Fitting a helical minibinder to a YwqK family antitoxin

A surface that mixes aromatic rings with charged side chains poses an awkward chemical problem. Covering the rings frees them from water, but covering a charge costs energy unless a partner replaces the water it loses. Our target, a YwqK family antitoxin from a Chitinophagaceae bacterium, presents such a mixture across its strands and loops, and the binder is an 87-residue helical miniprotein. No experiment stands behind the structures or outcomes described here; all are computed predictions.

Target sequence: MKIISFFVAISMLFITGCQQQKVNDKIIASSFIDSIIKKSDSSYEKAYYRSDFVTAQYYVNKKDSTLCQLMKDSADNIRQVIITKKDTRIFYGSYYTNGQIQADLPLDAFGQYHGTGKFYYEDGSLQSTGNYTHGFKTGTWKVYDEKGKETATDNFDQNGNLMPQKMP

Starting binder: MEVTEEKIEEMVEKLVEVLAAEGLDREEIADIVADSVREAVEESEDPEELTIYGAELVVKRLKSYGFRMDAELYFAVLNALYLVMRQ

Modelled complex:
């Protein structure tokens, strides 16, 4: 009984895992994520059946309280990577199903978005960029089409509120 | 999961705040966000699941009502829930 279920599960994971493993390996191979995973001393998996993310793979380093979470969809694509240290986010990455980065969002010491944020189209071209200050958009945000042409500019005040545009 | 009414109200207020900052109308979204948060609380088993599923549900529900939701709005919602649930 266990042997039969095990073989069926292994066959399905092997077929899907081979194709998706190449894309996932590319995400993991980034030098920061790779270094965190290699330093881990244990790992486990958790299921999430109510969201687009079906499973999460966790890598733990108990010596420095680092946790790396790989959030995967039902097709085993890594869609988010979240790294915390002492329960505070220090890295956050979001990915399309083809492994291209969707959102590159720097964090402050409290795990809030802070610094230059970048959003990308699925082909890797820049979709928008601007500044975050302690969780909120501030200053000028530029939006681009897939050909790289700037199509919009949004301005945010220090509280993260979209400012009215001055129109002729 | 078990979440106080006060925490639910904090989640809703923070989400409405960040969405309104991106230009969505507070009066149009308030009840949608509140209903979505309460559903996510009921169906989630712990704060981490609530953060992830809650952000997904809020965005999906707003999309179903015709609001334009992009990646930037999704990440604003997710970040707001992350901060509120850390308390």
């Amino acid at each position: 009984m266990k042997i039969i279920s095990f073989f069926v599960a292994i066959s399905m994971l092997f077929i899907t895992g081979c194709q998706q493993q190449k894309v996932n390996d590319k995400i993991i191979a980034s030098s920061f994520i790779d270094s965190i995973i290699k330093k881990s001393d244990s790992s486990y998996e958790k299921a999430y059946y109510r969201s687009d993310f079906v499973t999460a793979q966790y890598y733990v380093n108990k010596k420095d309280s680092t946790l790396c979470q790989l959030m995967k969809d039902s097709a085993d694509n890594i869609r988010q990577v979240i790294i915390t240290k002492k329960d505070t986010r220090i890295f956050y990455g979001s990915y399309y199903t083809n492994g291209q980065i969707q959102a590159d969002l720097p964090l402050d010491a409290f795990g809030q978005y802070h610094g230059t944020g970048k959003f990308y189209y699925e082909d890797g071209s820049l979709q928008s960029t601007g500044n975050y200050t302690h969780g909120f958009k501030t200053g000028t945000w530029k939006v681009y089409d897939e050909k790289g042409k700037e199509t919009a500019t949004d301005n945010f005040d220090q509280n993260g509120n979209l400012m009215p545009q001055k129109m002729p | 999961m078990e979440v106080t009414e006060e925490k639910i109200e904090e989640m809703v207020e923070k989400l409405v705040e960040v969405l309104a900052a991106e230009g969505l109308d507070r009066e149009e979204i308030a009840d949608i966000v509140a209903d979505s948060v309460r559903e996510a609380v009921e169906e989630s088993e712990d704060p981490e699941e609530l953060t992830i599923y809650g952000a997904e549900l809020v965005v999906k529900r707003l999309k179903s009502y015709g609001f334009r939701m992009d990646a930037e709005l999704y990440f604003a919602v997710l970040n707001a829930l992350y901060l509120v649930m850390r308390q």

Each candidate adds mutations to the best design so far, called the parent sequence, and is compared with it. Mutations always refer to the binder.

We begin with p.Glu45Gln/p.Glu72Trp/p.Tyr82Gln. The binder's loop residue Glu45 has no lasting contact. In helix 4, Glu72 rests on target Phe119, hydrogen bonds to Ser128 and forms a salt bridge with Lys137, while Tyr82 lies against target Arg89 and Gly111 and hydrogen bonds to the Arg89 backbone. If the binder takes on these mutations, its engagement with the target will likely be severely impaired. No reliable placement emerges. Losing both helix 4 interactions is a plausible cause, though their shares cannot be separated.

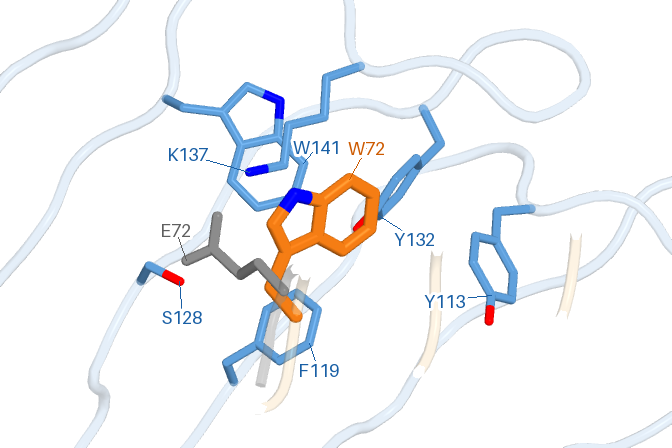
The p.Glu72Trp mutation, overlaid on the parent's pose near target Phe119, Ser128 and Lys137, with the old side chain gray, the new one orange and target residues blue. Only one of the repeated predictions is pictured each time, with dashes for its possible hydrogen bonds; the discussion ignores those that don't recur across predictions.

In helix 3, p.Glu48Met replaces a glutamate that hydrogen bonds to target Tyr58 and Gln69. Following this mutation, the binder is predicted to bind about as strongly as before. Methionine lies against Gln69, so packing may make up for the lost hydrogen bonds. The parent sequence stays.

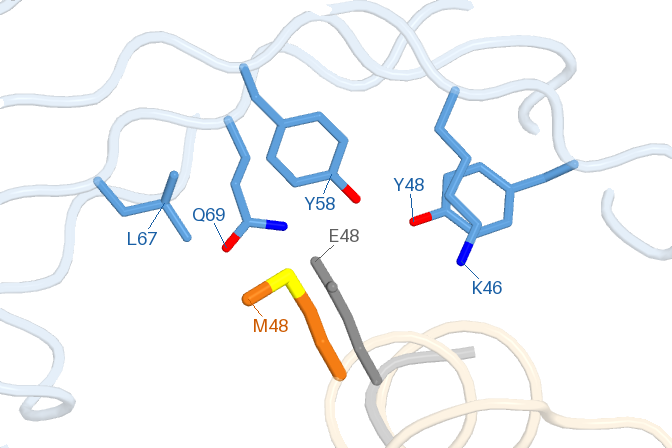
The p.Glu48Met mutation beside target Tyr58, Leu67 and Gln69.

The mutation p.Glu43Met alters a helix 2 residue whose backbone hydrogen bonds to target Arg50. Set against the parent sequence, the candidate is predicted to be equivalent. Met43 leans on Arg50 instead, and binder Phe75 picks up target Gln102. One modest contact seems to replace another, and the mutation is not kept.

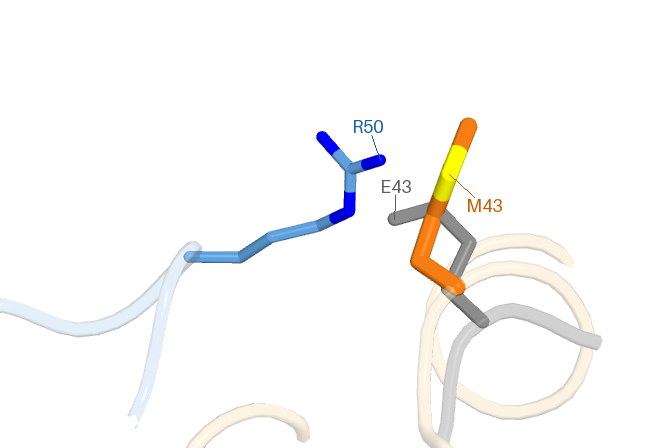
The p.Glu43Met mutation beside target Arg50.

Next comes p.Glu49Met/p.Tyr53Glu/p.Glu72Phe. In helix 3, Glu49 touches target Tyr48 and pairs with Arg50, and Tyr53 covers target Arg50 and Ser51; Glu72 holds target Phe119, Ser128 and Lys137. For this candidate, predicted association is strongly disfavored relative to the parent sequence. The model cannot place it with confidence. Giving up salt bridges on both helices may be too costly, but no single mutation can be blamed.

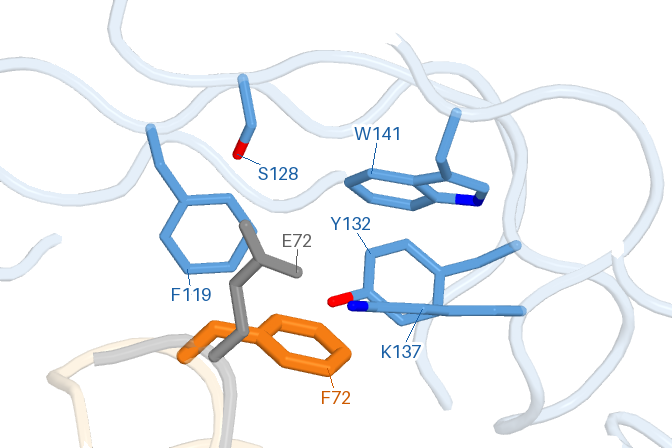
The p.Glu72Phe mutation, overlaid on the parent's pose near target Phe119, Ser128 and Lys137.

On its own, p.Tyr53Arg removes the ring that covers target Arg50 and Ser51. Introduced into the binder, it gives a predicted affinity that is conserved. Arg53 runs alongside Arg50 and hydrogen bonds to its backbone, which suggests that an aromatic ring is optional here. The parent sequence is unchanged.

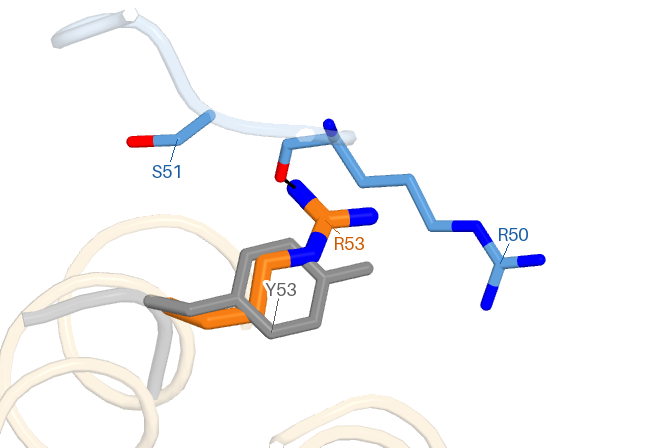
The p.Tyr53Arg mutation with target Arg50 and Ser51.

The candidate p.Glu43Lys/p.Glu48Leu/p.Arg86Thr changes residues that hydrogen bond, respectively, to target Arg50, to Tyr58 and Gln69, and to the Asp87 backbone. If the binder takes on this set, its engagement will likely be impaired. Lys43 keeps its backbone bond and Leu48 meets Tyr58, but Thr86 finds no steady partner. The binder shifts, losing the salt bridge from its Lys60 to target Asp52 and the packing of its Ala71 and Phe75 on target Phe119 and Tyr113. The cost may come from this repositioning, whichever mutation drives it.

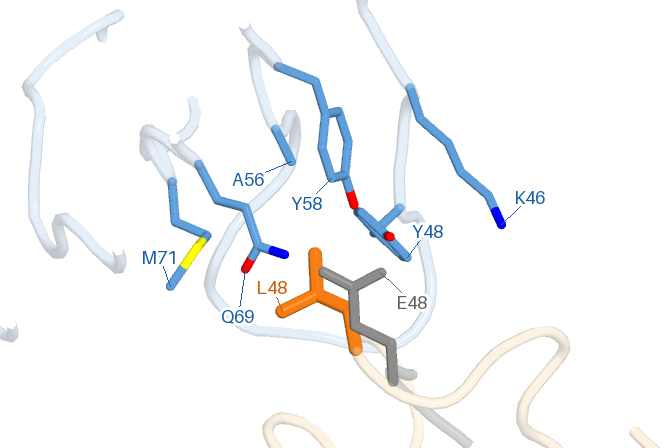
The p.Glu48Leu mutation near target Tyr48, Tyr58 and Gln69.

In p.Ala21Met/p.Glu45Asp/p.Tyr82Asn, the helix 1 alanine shares a backbone hydrogen bond with target Leu162, Glu45 has no regular partner, and Tyr82 holds target Arg89 and Gly111. Following these mutations, the binder is expected to bind about as strongly as before. Met21 keeps the backbone bond and reaches target Phe136 and Gly160, while Asp45 and Asn82 make no steady contact. New packing, including binder Glu49 against target Arg50, may offset the missing tyrosine. The set is not adopted.

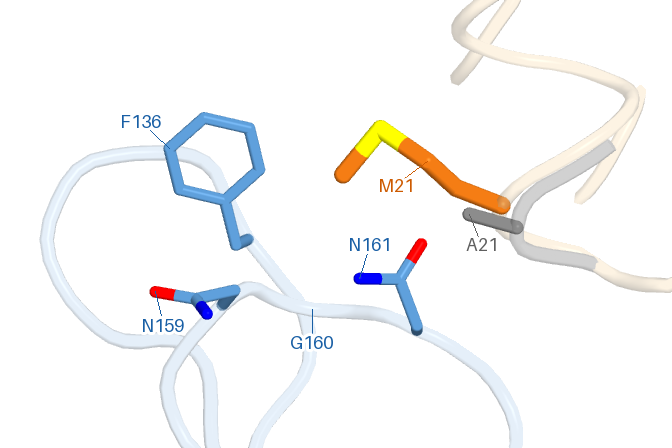
The p.Ala21Met mutation beside target Phe136 and Gly160.

With p.Tyr53Gln, we return to the ring over target Arg50 and Ser51. Compared with the parent sequence, the predicted result is equivalent. Gln53 settles against target Tyr48 and Ser51, and neighbors in helix 3 add contacts, although binder Leu83 lets go of target Gln112. This position appears adaptable, and the tyrosine stays.

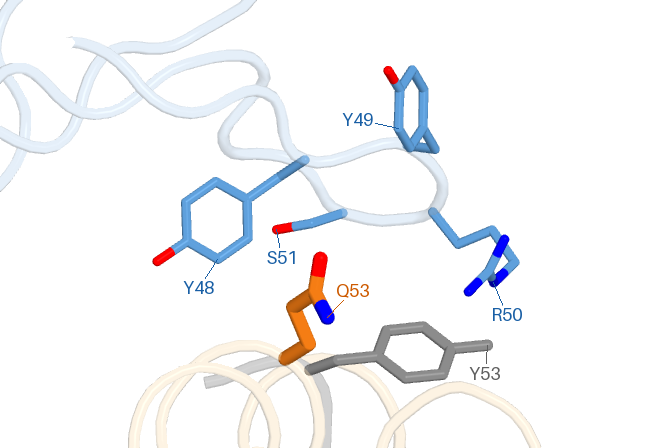
The p.Tyr53Gln mutation near target Tyr48, Arg50 and Ser51.

Now consider p.Glu43Lys/p.Ile52Met/p.Glu56Ala. Glu43 bonds through its backbone to target Arg50, and Ile52 in helix 3 sits on target Phe53 and Met71. Nearby Glu56 contacts target Ser51 and hydrogen bonds to the Asp52 backbone, bringing like charges close together. For this candidate, predicted association is on par with the parent sequence. Met52 covers target Phe53 and Ile82, Lys43 and Ala56 only graze the target, and binder Lys60 loses its salt bridge. Relief from repulsion may balance the lost bonds. Nothing is carried forward.

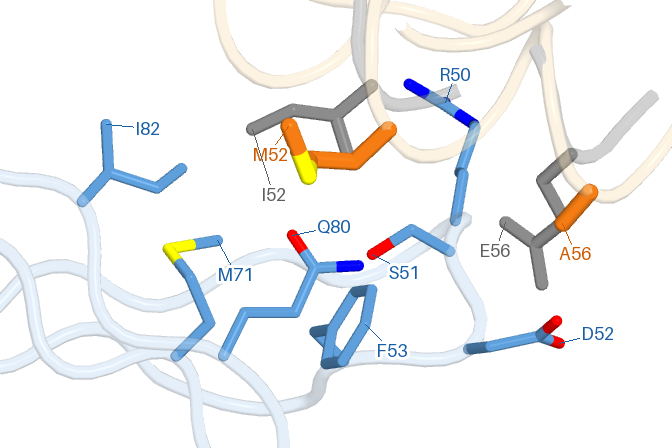
The p.Ile52Met/p.Glu56Ala mutations near target Asp52, Phe53, Met71 and Ile82.

The set p.Glu49Gln/p.Tyr53Glu/p.Glu72Ala takes away the acids paired with target Arg50 and Lys137, along with the ring over Arg50 and Ser51. Introduced into the binder, it gives a predicted affinity that is compromised. Gln49 still touches target Tyr48 and Ala72 still touches Phe119, but Glu53 only brushes the surface, and binder Arg86 loses its hydrogen bond. The missing salt bridges are a likely reason, though neither is tested alone here.

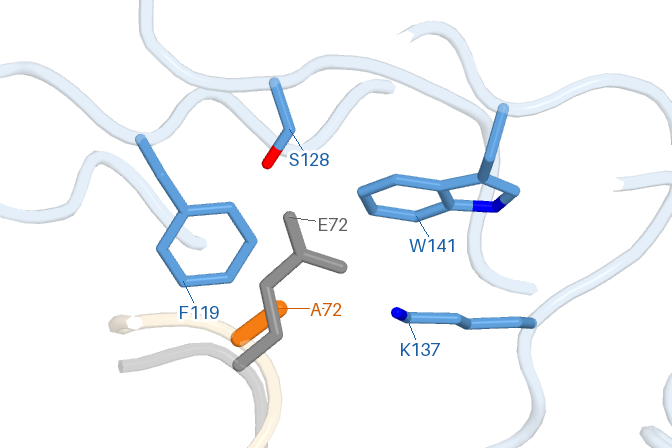
The p.Glu72Ala mutation near target Phe119, Ser128 and Lys137.

In helix 4, p.Asn79Asp charges a residue that hydrogen bonds to target Arg89 and rests on Tyr113. If the binder takes on this mutation, its engagement will likely be preserved. Asp79 forms a salt bridge with Arg89, but binder Ala71 and Phe75 give up some contacts. Those losses, or the cost of stripping water from an acid, may cancel the gain. Asn79 remains.

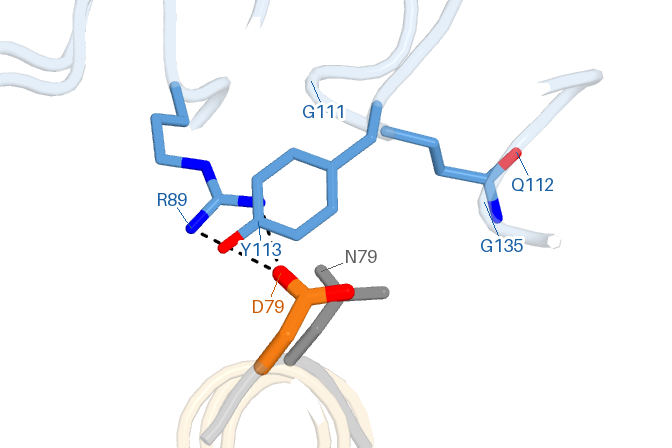
The p.Asn79Asp mutation beside target Arg89 and Tyr113.

One turn along, p.Tyr82Lys replaces the ring that lies on target Arg89 and Gly111 and bonds to the Arg89 backbone. Following this mutation, the binder is predicted to bind far more weakly. It has no dependable pose. Lysine gives up the ring and would put a positive charge beside an arginine, which may explain why it fares worse than the earlier set containing neutral asparagine.

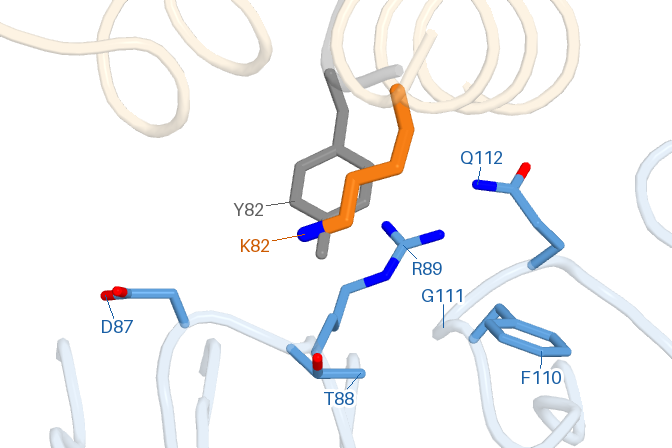
The p.Tyr82Lys mutation near target Asp87, Arg89 and Gly111.

The mutation p.Glu48Gln swaps an amide for the acid that hydrogen bonds to target Tyr58 and Gln69. Against the parent sequence, the candidate is predicted to be better. Binder Gln48 makes a backbone hydrogen bond with target Tyr48 in place of the old bonds. Losing the charge cannot be the whole reason, since methionine brought no gain, and the contacts do not settle the matter. This candidate becomes the parent sequence.

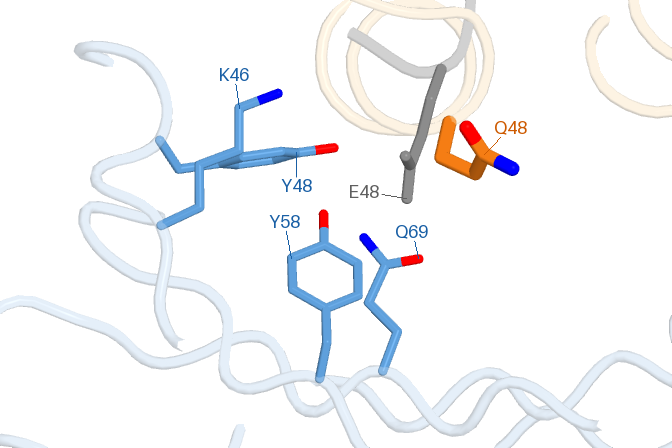
The p.Glu48Gln mutation among target Tyr48, Tyr58 and Gln69.

On that background, p.Tyr82Met again replaces the ring at target Arg89 and Gly111. For this candidate, predicted association is disfavored relative to the parent sequence. Met82 still touches Arg89 but loses Gly111 and the hydrogen bond, even as binder Val18 and Ala21 reach target Phe136. A flexible nonpolar chain apparently does only part of the tyrosine's job.

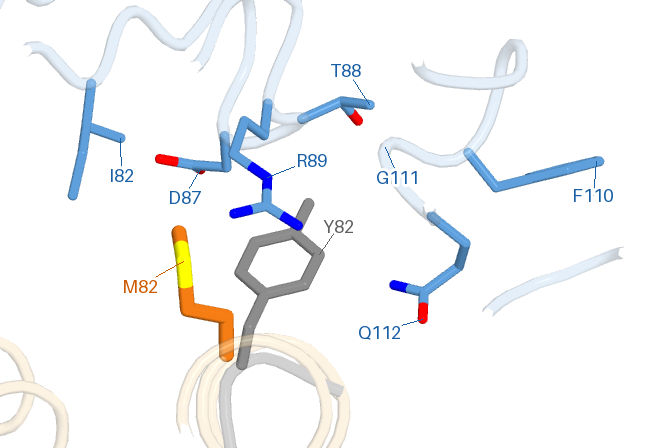
The p.Tyr82Met mutation beside target Arg89, Phe110 and Gly111.

The mutation p.Glu72Lys reverses the charge of a residue that now touches target Phe119 and Trp141, besides bonding to Ser128 and Lys137. Introduced into the binder, it gives a predicted affinity that is compromised. Lys72 keeps only the Phe119 contact. Together with the earlier sets containing tryptophan, phenylalanine or alanine here, this suggests that the target wants an acid facing Lys137 and Ser128.

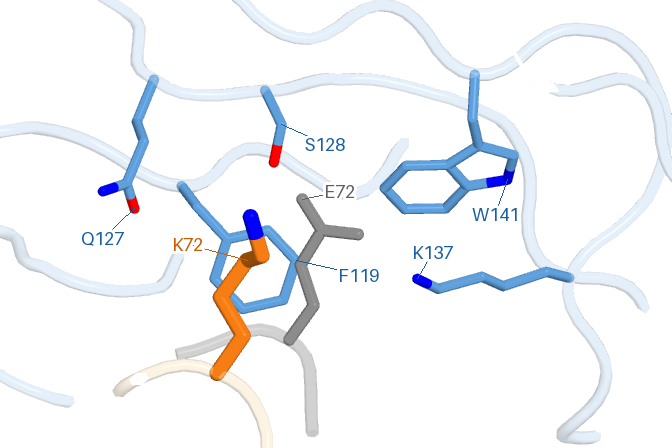
The p.Glu72Lys mutation near target Phe119, Ser128, Lys137 and Trp141.

In the middle of helix 4, p.Phe75Ala removes a ring surrounded by target Tyr92, Ser94, Gln102, Ala103, Leu105, Tyr113 and Phe119, at a position whose backbone hydrogen bonds to Tyr113. If the binder takes on this mutation, its engagement will likely be greatly enhanced. Ala75 keeps that bond and still touches Tyr113 and Phe119, while binder Ala71 reaches target Gln102. The ring may have been too bulky to let the helix sit comfortably: a well-surrounded side chain need not be a well-fitted one. This is the new parent sequence.

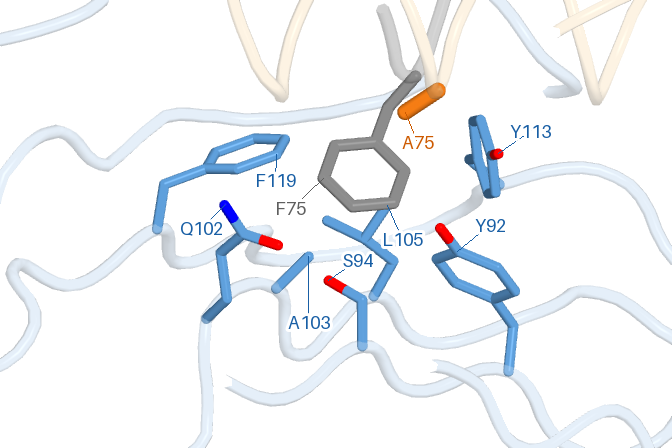
The p.Phe75Ala mutation among target Tyr92, Gln102, Leu105, Tyr113 and Phe119.

The mutation p.Tyr53Phe removes the hydroxyl from a ring now resting on target Arg50. Following it, the binder is predicted to bind as strongly as before. Phe53 covers Arg50 and Ser51; binder Leu78 gains target Ile82, while binder Asp46 loses its salt bridge with target Lys46. The hydroxyl seems dispensable, but the parent sequence stands.

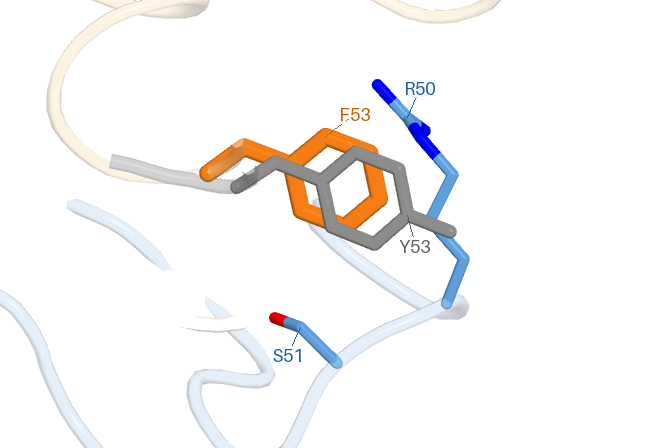
The p.Tyr53Phe mutation with target Arg50 and Ser51.

In p.Ala30Pro/p.Gln48Met/p.Thr51Glu, neither Ala30 in helix 2 nor Thr51 in helix 3 has a steady target contact, and Gln48 now only skims target Tyr58, Leu67 and Gln69. Set against the parent sequence, this candidate is predicted to be better. Met48 nestles against target Leu67, Gln69 and Ile82, binder Glu49 pairs with target Arg50, and binder Tyr53 engages target Tyr48, although binder Glu43 loses its salt bridge to Arg50. Pro30 and Glu51 have no regular partners. The nonpolar packing may help, but methionine alone made no difference on the earlier background, so credit belongs to the set, which is kept.

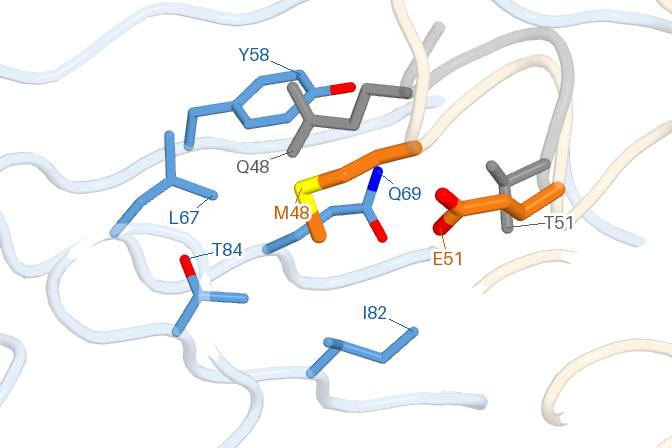
The p.Gln48Met/p.Thr51Glu mutations near target Leu67, Gln69 and Ile82.

That candidate is the best overall. It carries p.Ala30Pro/p.Glu48Met/p.Thr51Glu/p.Phe75Ala relative to the start, has a confidently modelled interface and is predicted to bind far better.

Final binder: MEVTEEKIEEMVEKLVEVLAAEGLDREEIPDIVADSVREAVEESEDPMELEIYGAELVVKRLKSYGFRMDAELYAAVLNALYLVMRQ

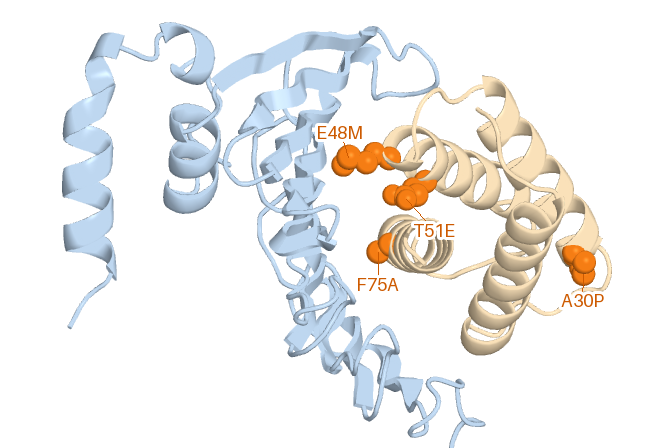
The whole final complex, with the target pale blue, the binder pale orange and side chains that differ from the start as orange spheres.

The predictions favor a binder whose helix 4 offers a small side chain at position 75 against target Tyr113 and Phe119, glutamate at 72 for target Ser128 and Lys137, and tyrosine at 82 for target Arg89 and Gly111. Position 79 accepts an amide or an acid beside target Arg89. On helix 3, the favored design has an uncharged residue at 48, with methionine covering target Leu67 and Ile82, an acid at 49 near target Lys46 and Arg50, and a nonpolar residue at 52 on target Phe53. Binder positions 43 and 53 tolerate some variety. The predictions argue against phenylalanine at 75, lysine at 72 or 82, methionine at 82, and removing the acids at 49 and 72 together.